# Nanobody substitutions at the β-sheet face of ribosomal protein bS6

The nanobody covers a β-sheet face and an adjoining loop of small ribosomal subunit protein bS6 from an Anaerolineae bacterium, a surface that mixes aromatic, aliphatic and charged side chains. All structures and outcomes here are computed, and none comes from an experiment.

Target sequence: MNEYELMYIVHPEADKDGVTVVSEQLASWISEQGGEISKTNVWGRRKLAYAIKKQTEGTYVVVDLKLDGEALSEVERNVKLHEQVLRYMFIRKDN

Starting nanobody: QVQLVESGGGLAKPGGSLRLSCVATGTIYRILIMGWYRQAPGKDRELVAEIDIFRDTNYADSVKGRFTISRDDAKNAVYLQMSDLKSEDTAVYYCNIEAILSPSSPPETYDYWGQGTRVTVSS

Co-folded model of the target and the binder:
Amino acid sequence: MNEYELMYIVHPEADKDGVTVVSEQLASWISEQGGEISKTNVWGRRKLAYAIKKQTEGTYVVVDLKLDGEALSEVERNVKLHEQVLRYMFIRKDN
Amino acid sequence: QVQLVESGGGLAKPGGSLRLSCVATGTIYRILIMGWYRQAPGKDRELVAEIDIFRDTNYADSVKGRFTISRDDAKNAVYLQMSDLKSEDTAVYYCNIEAILSPSSPPETYDYWGQGTRVTVSS
């Protein structure tokens, strides 16, 4: 398993409960691929340097996870399709 | 302790090009936003370009199509490629970053500024 940091931005219409729902959905996708989350850190609402889907801010969430490299593409597909996720990026931590 | 070191300024002719570089030194966990500001004599400092950690960019209207910002996170560096320079681009250019120095919950962000590099465009 590889170690990743996932940073993603949730649509500002999502309140604290809405962010939790997105986080739980992401956790389910990771678990279904045999992965494991070690930490989720909600950084909070922040302004964006560039408007994304006409939004000038969003809630940043950072997740530390372990996942097989071959499983990453399936988790990424689900995150990319989620309507409440404005942006995301994976950073491999154990390079 | 974080310090920003700018380079690449100087004298150019109208229509010419310059490339500005800025490297952040010190212990930094993440840099959320990197950018360039400029201040011409007698004017307020203005944003020129900025680039966030996702590589999304924002440019002042006056430089769109002529300037390109980029970043290299391995070096904690930001660059400004300046093309088709005009006399109106004459200014001191300042590097700016918004950074997180260590992982925390919630994270604290800090703004850092360079000392500036002069760009002069004249015939």

Numbering is sequential along each chain and follows no antibody scheme. Residues are the nanobody's unless marked as the target's. Each candidate is compared with its parent, the best design so far.

## R30→Y/I53→W/P107→R

R30 in CDR1 forms a salt bridge with target E5, I53 in CDR2 touches target M7, and P107 in CDR3 rests on target W43. The candidate ranks better and becomes the parent.

Y30 hydrogen-bonds to target E5 and meets target M7, W43 and V62, while W53 spans target E5, M7, M89 and I91. R107 makes only marginal contact, and Y29 replaces S104 and S105 in bonding to target N41. Broader aromatic coverage of the sheet plausibly helps, though no substitution is isolated.

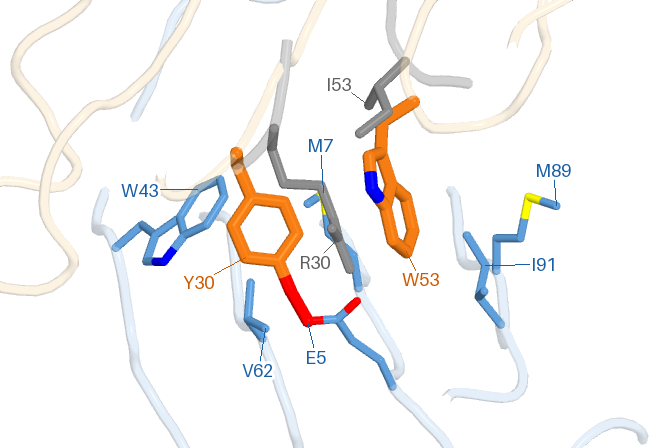
R30→Y/I53→W near target E5, M7, W43 and M89, with old side chains gray, new ones orange and target residues blue. Here and below, any dashes link polar atoms that lie close in one sampled model; some don't hold up in repeat predictions, and the text doesn't count them.

## E50→M/D52→T

In CDR2, E50 has no stable contact and D52 hydrogen-bonds to target Y50. The pair is predicted to be advantageous and is kept. M50 and T52 only graze the target loop, so contacts do not explain the gain; shedding two carboxylates may make burial less costly.

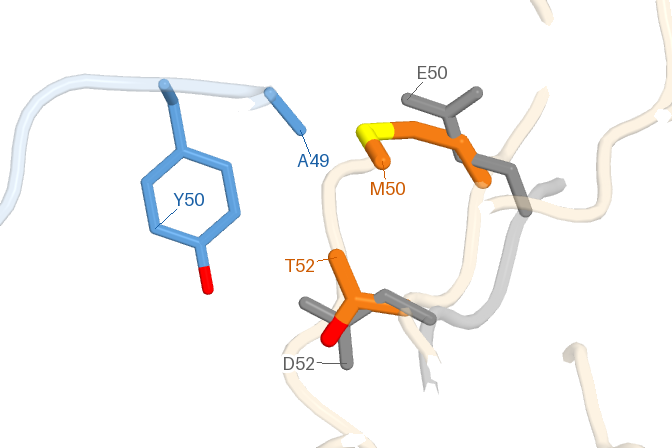
E50→M/D52→T beside target A49 and Y50.

## I100→W/T109→Q

In CDR3, I100 lies against target W43 and T109 brushes target R46. The modelled interaction gets much weaker, and the parent stays. Both new residues reach target R46, and W100 also meets target W43 and Y60, but Y30 and L32 lose target W43. The bulky indole may crowd out CDR1.

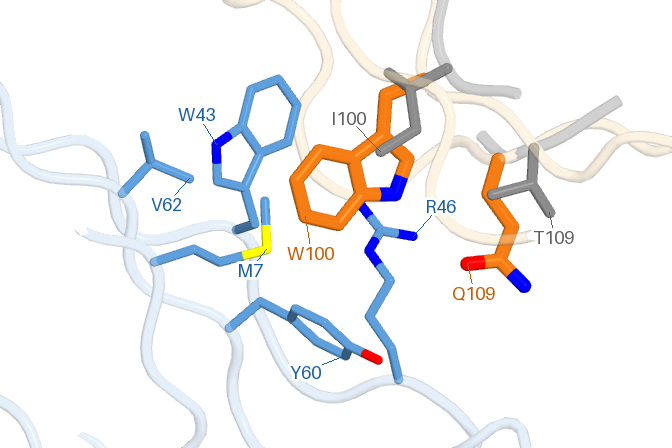
I100→W/T109→Q near target W43, R46 and Y60.

## W53→M/F54→I

W53 covers target M7, M89 and I91, while F54 sits among target M7, I9, Y60, R87, Y88 and M89. This candidate ranks far worse and is dropped. It has no reliable binding pose, suggesting that hydrophobicity alone cannot replace the shape of these rings.

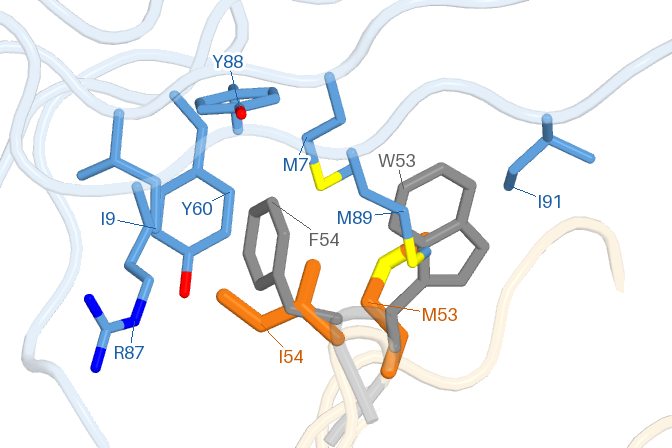
W53→M/F54→I among target M7, I9, Y60 and M89.

## N58→R/E108→R

N58 in CDR2 lacks a steady partner, and E108 skims target R46. The substitutions are expected to enhance affinity and carry forward. R58 lies against target Y50, R108 remains peripheral, and the P103 backbone bonds to target N41. The added loop contact may contribute.

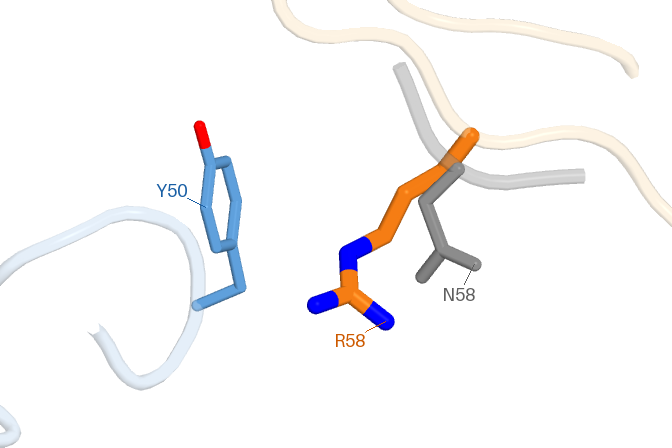
N58→R beside target Y50.

## L32→N/R55→S

L32 in CDR1 touches target M7 and W43, and R55 in CDR2 leans on target M89. Predicted to be severely damaging, the pair is discarded. No dependable pose emerges; short polar side chains probably give up useful nonpolar packing.

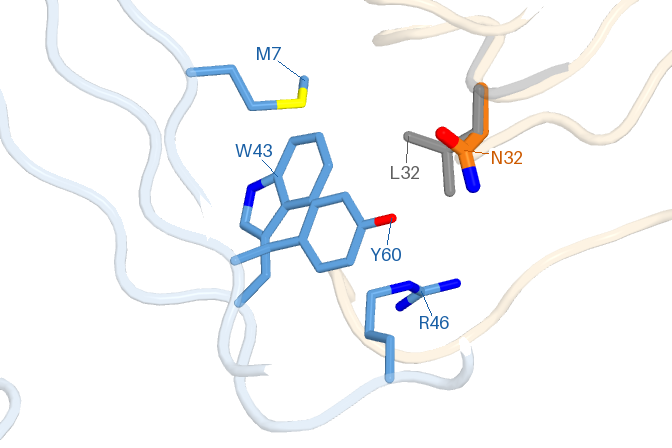
L32→N, overlaid on the parent's pose, near target M7 and W43.

## L32→R/F54→Y

L32 and F54 both contact target M7, within the sheet's hydrophobic patch. The candidate ranks far worse, leaving the parent in place. Its placement is uncertain, but burying a charge or a hydroxyl here is likely to be costly.

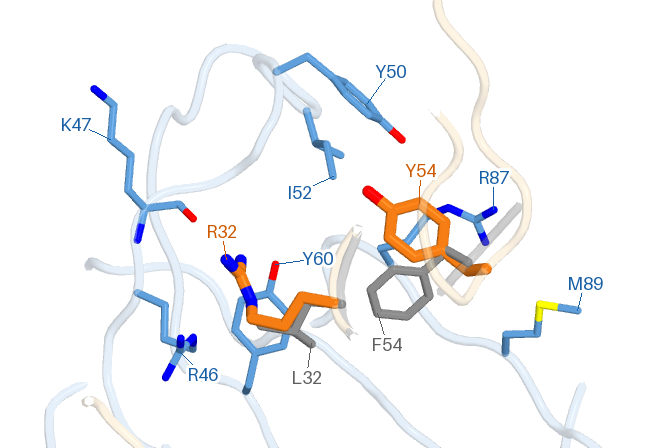
L32→R/F54→Y, overlaid on the parent's pose, near target R46, Y60 and R87.

## Y29→W/T109→S

Y29 in CDR1 rests on target W43, and T109 lightly touches target R46. The modelled interaction gets stronger, and both substitutions are retained. W29 keeps the same partner, while target R46 gains a hydrogen bond from S109 and a salt bridge from E98. The P103 bond is lost. The larger ring, the new polar pairing or both could account for the gain.

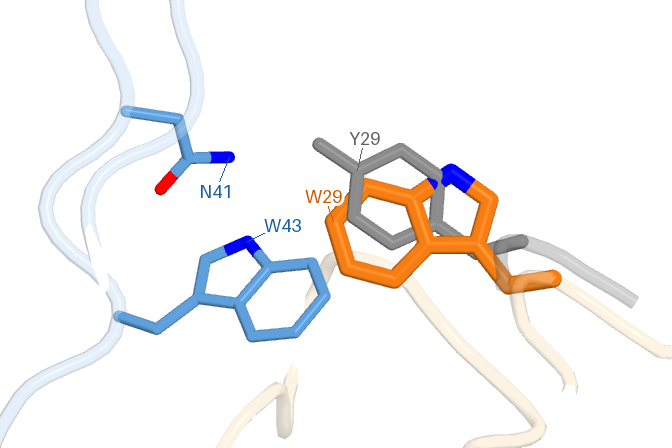
Y29→W beside target N41 and W43.

## L32→M/S105→N/D111→Y

L32 touches target W43 in this parent, whereas S105 and D111 in CDR3 have no lasting contacts. The candidate ranks better and becomes the parent. M32 reaches target M7, W43 and Y60, so its flexible nonpolar chain may fill this space better. N105 and Y111 gain no contacts, although indirect effects remain possible.

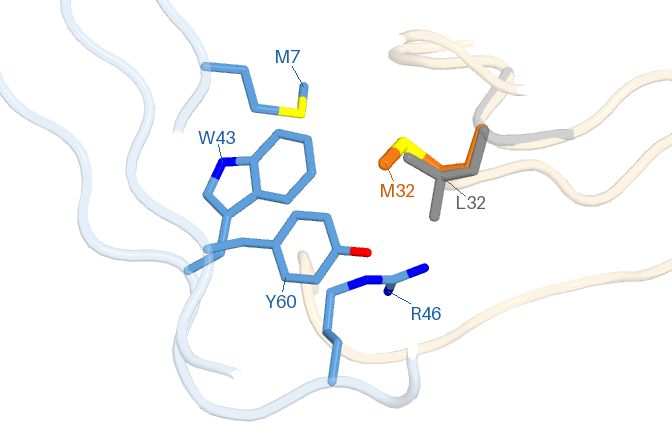
L32→M among target M7, W43 and Y60.

## W29→Y/W53→I

These substitutions restore two starting residues, replacing W29 on target W43 and W53 on target M7, M89 and I91. They are expected to reduce affinity sharply and are rejected. Y29 only grazes the target, I53 misses target I91, and R55 and R107 lose contacts. One or both indoles appear to supply needed surface.

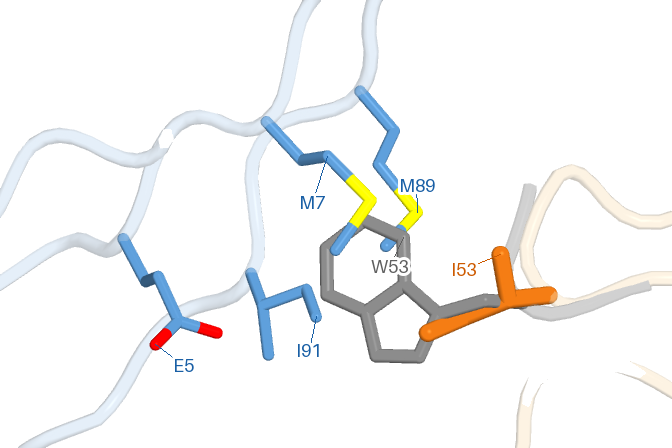
W53→I near target M7, M89 and I91.

## Y30→E/I100→T

Y30 bonds to target E5 and touches target M7 and W43; I100 contacts target W43 and R46. The pair ranks far worse and is dropped. No convincing pose results. Glutamate may repel target E5, and threonine offers less nonpolar surface.

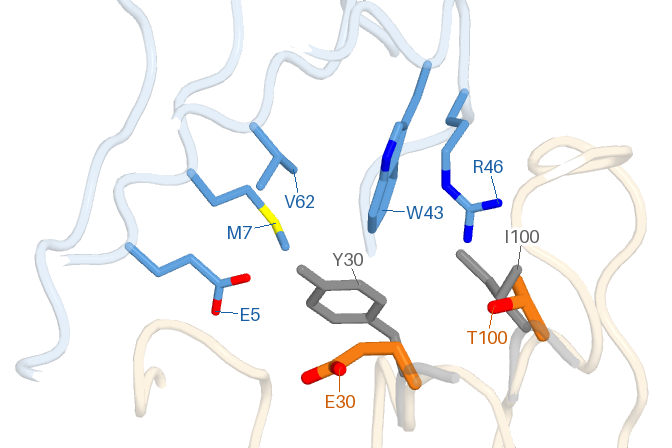
Y30→E/I100→T, overlaid on the parent's pose, near target E5, W43 and R46.

## F54→Y/P106→T

F54 fills its pocket and bonds through its backbone to target R87; P106 contacts target W43 and R46. The modelled interaction weakens greatly, so the parent stands. T106 preserves proline's contacts, but Y54 loses its backbone bond and target M7, Y88 and M89, and W53 shifts off target I91. This suggests that the pocket accommodates a hydroxyl poorly.

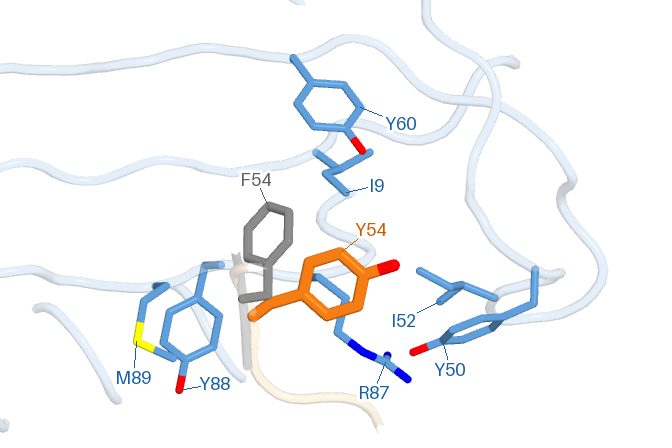
F54→Y among target I9, I52, Y60 and R87.

## W29→I/W53→G/E98→Q

W29 and W53 cover the sheet at target W43 and M7 respectively, and E98 pairs with target R46. The combination is predicted to be highly damaging and is not kept. With no trustworthy pose, the loss of two rings cannot be separated from the loss of the charge.

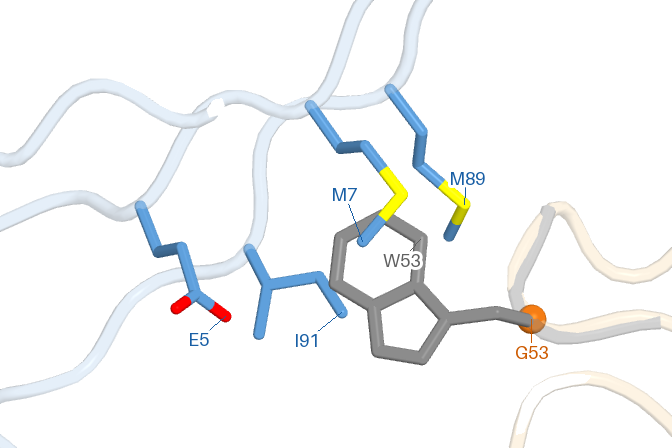
W53→G, overlaid on the parent's pose, near target M7, M89 and I91.

## Y30→H/F54→H

Y30 and F54 both lie against target M7. The candidate ranks far worse and is set aside. It cannot be placed reliably; histidine is probably too small or polar for at least one site.

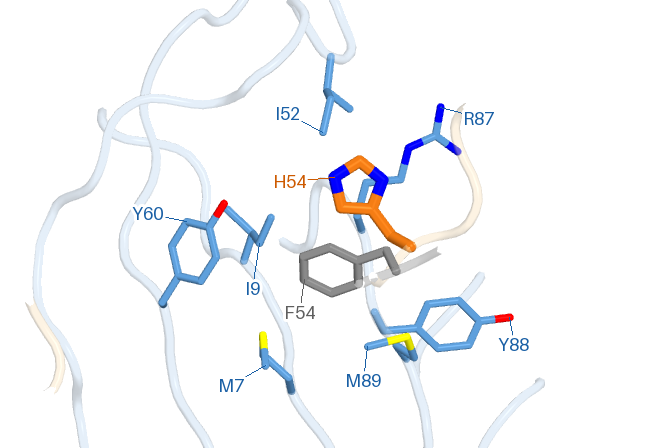
F54→H among target M7, I9, Y60 and M89.

## T52→R/W53→R/R58→L

T52 skims the target loop, W53 covers target M7, M89 and I91, and R58 touches target Y50. A large reduction in affinity is expected, and the parent remains. The pose is unresolved, but arginine at 53 would put a charge on nonpolar surface.

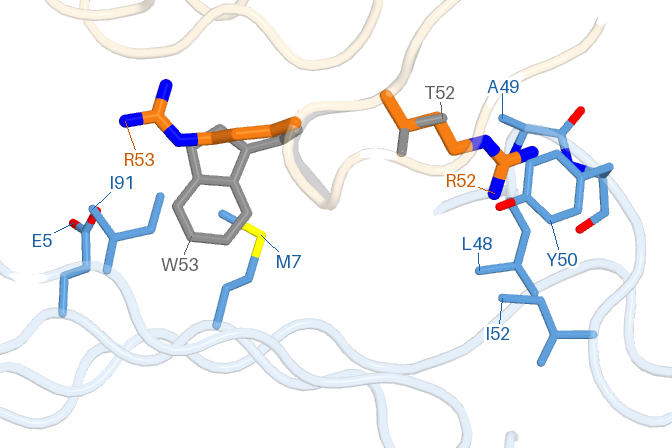
T52→R/W53→R, overlaid on the parent's pose, near target M7, A49, Y50 and I91.

## Y30→T/R107→K

Y30 engages target E5, M7 and W43. R107 now runs along target W43 to R46, hydrogen-bonding to the backbone of target R45. The modelled interaction gets much weaker, and neither substitution is kept. T30 retains only target W43 and K107 only target G44. Threonine probably lacks the reach, and lysine the broad hydrogen-bonding head, of the residues they replace.

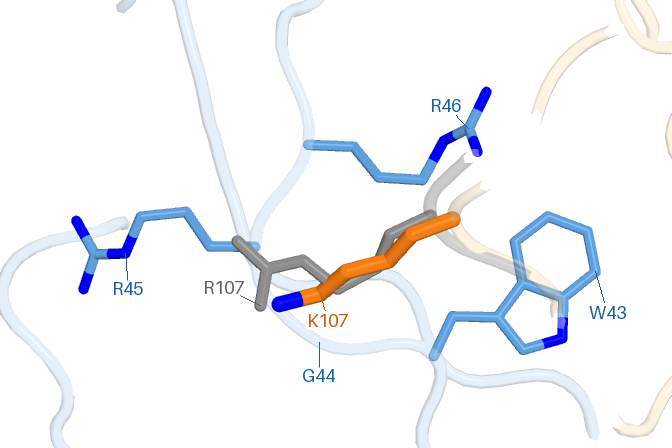
R107→K along target W43, G44, R45 and R46.

## E98→T/I100→S

E98 and I100 both engage target R46, and I100 also touches target W43. The candidate ranks far worse and is discarded. It yields no credible pose, perhaps because charge pairing and nonpolar packing disappear together.

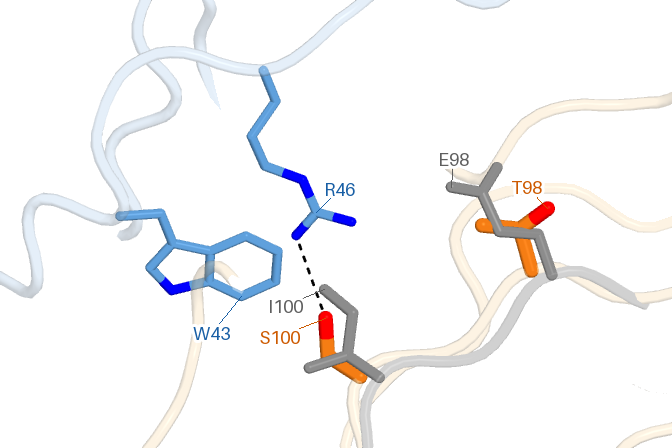
E98→T/I100→S near target W43 and R46.

## Y30→Q/I33→Y/T52→Y

Y30 bonds to target E5, I33 rests on target A49, and T52 brushes target A49 and Y50. The set is predicted to be very damaging and is rejected. The pose is uncertain; glutamine may forfeit ring packing, and two tyrosines may crowd the loop.

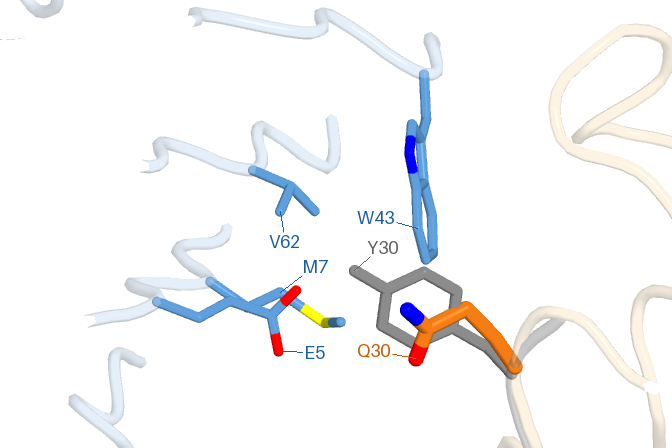
Y30→Q, overlaid on the parent's pose, near target E5, M7 and W43.

## The resulting design and what the target favors

The best design is the candidate that adds L32→M/S105→N/D111→Y. It also carries R30→Y/I53→W/P107→R, E50→M/D52→T, N58→R/E108→R and Y29→W/T109→S. It ranks far better than the start, and its interface is predicted with confidence.

Final nanobody: QVQLVESGGGLAKPGGSLRLSCVATGTIWYIMIMGWYRQAPGKDRELVAMITWFRDTRYADSVKGRFTISRDDAKNAVYLQMSDLKSEDTAVYYCNIEAILSPSNPRRSYYYWGQGTRVTVSS

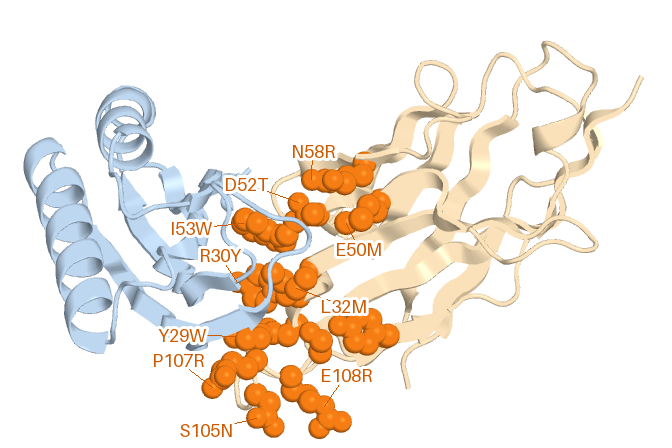
The final complex, with the target pale blue, the nanobody pale orange and side chains that differ from the start as orange spheres.

The predictions favor broad aromatic and nonpolar coverage around target M7, W43 and M89. Phenylalanine suits the pocket at position 54, tryptophan suits 29 and 53, and tyrosine at 30 combines packing with a hydrogen bond to target E5. Methionine at 32 and isoleucine at 100 complete this core.

At the rim, they favor E98 and S109 pairing with target R46, R107 bonding to the target backbone, D56 pairing with target R87, and I33 and R58 resting on the target loop.

They disfavor shrinking the core rings, adding a hydroxyl at 54, placing charged or small polar side chains in the core, and putting tryptophan at 100. Because every candidate combines substitutions, these preferences at individual positions remain inferences.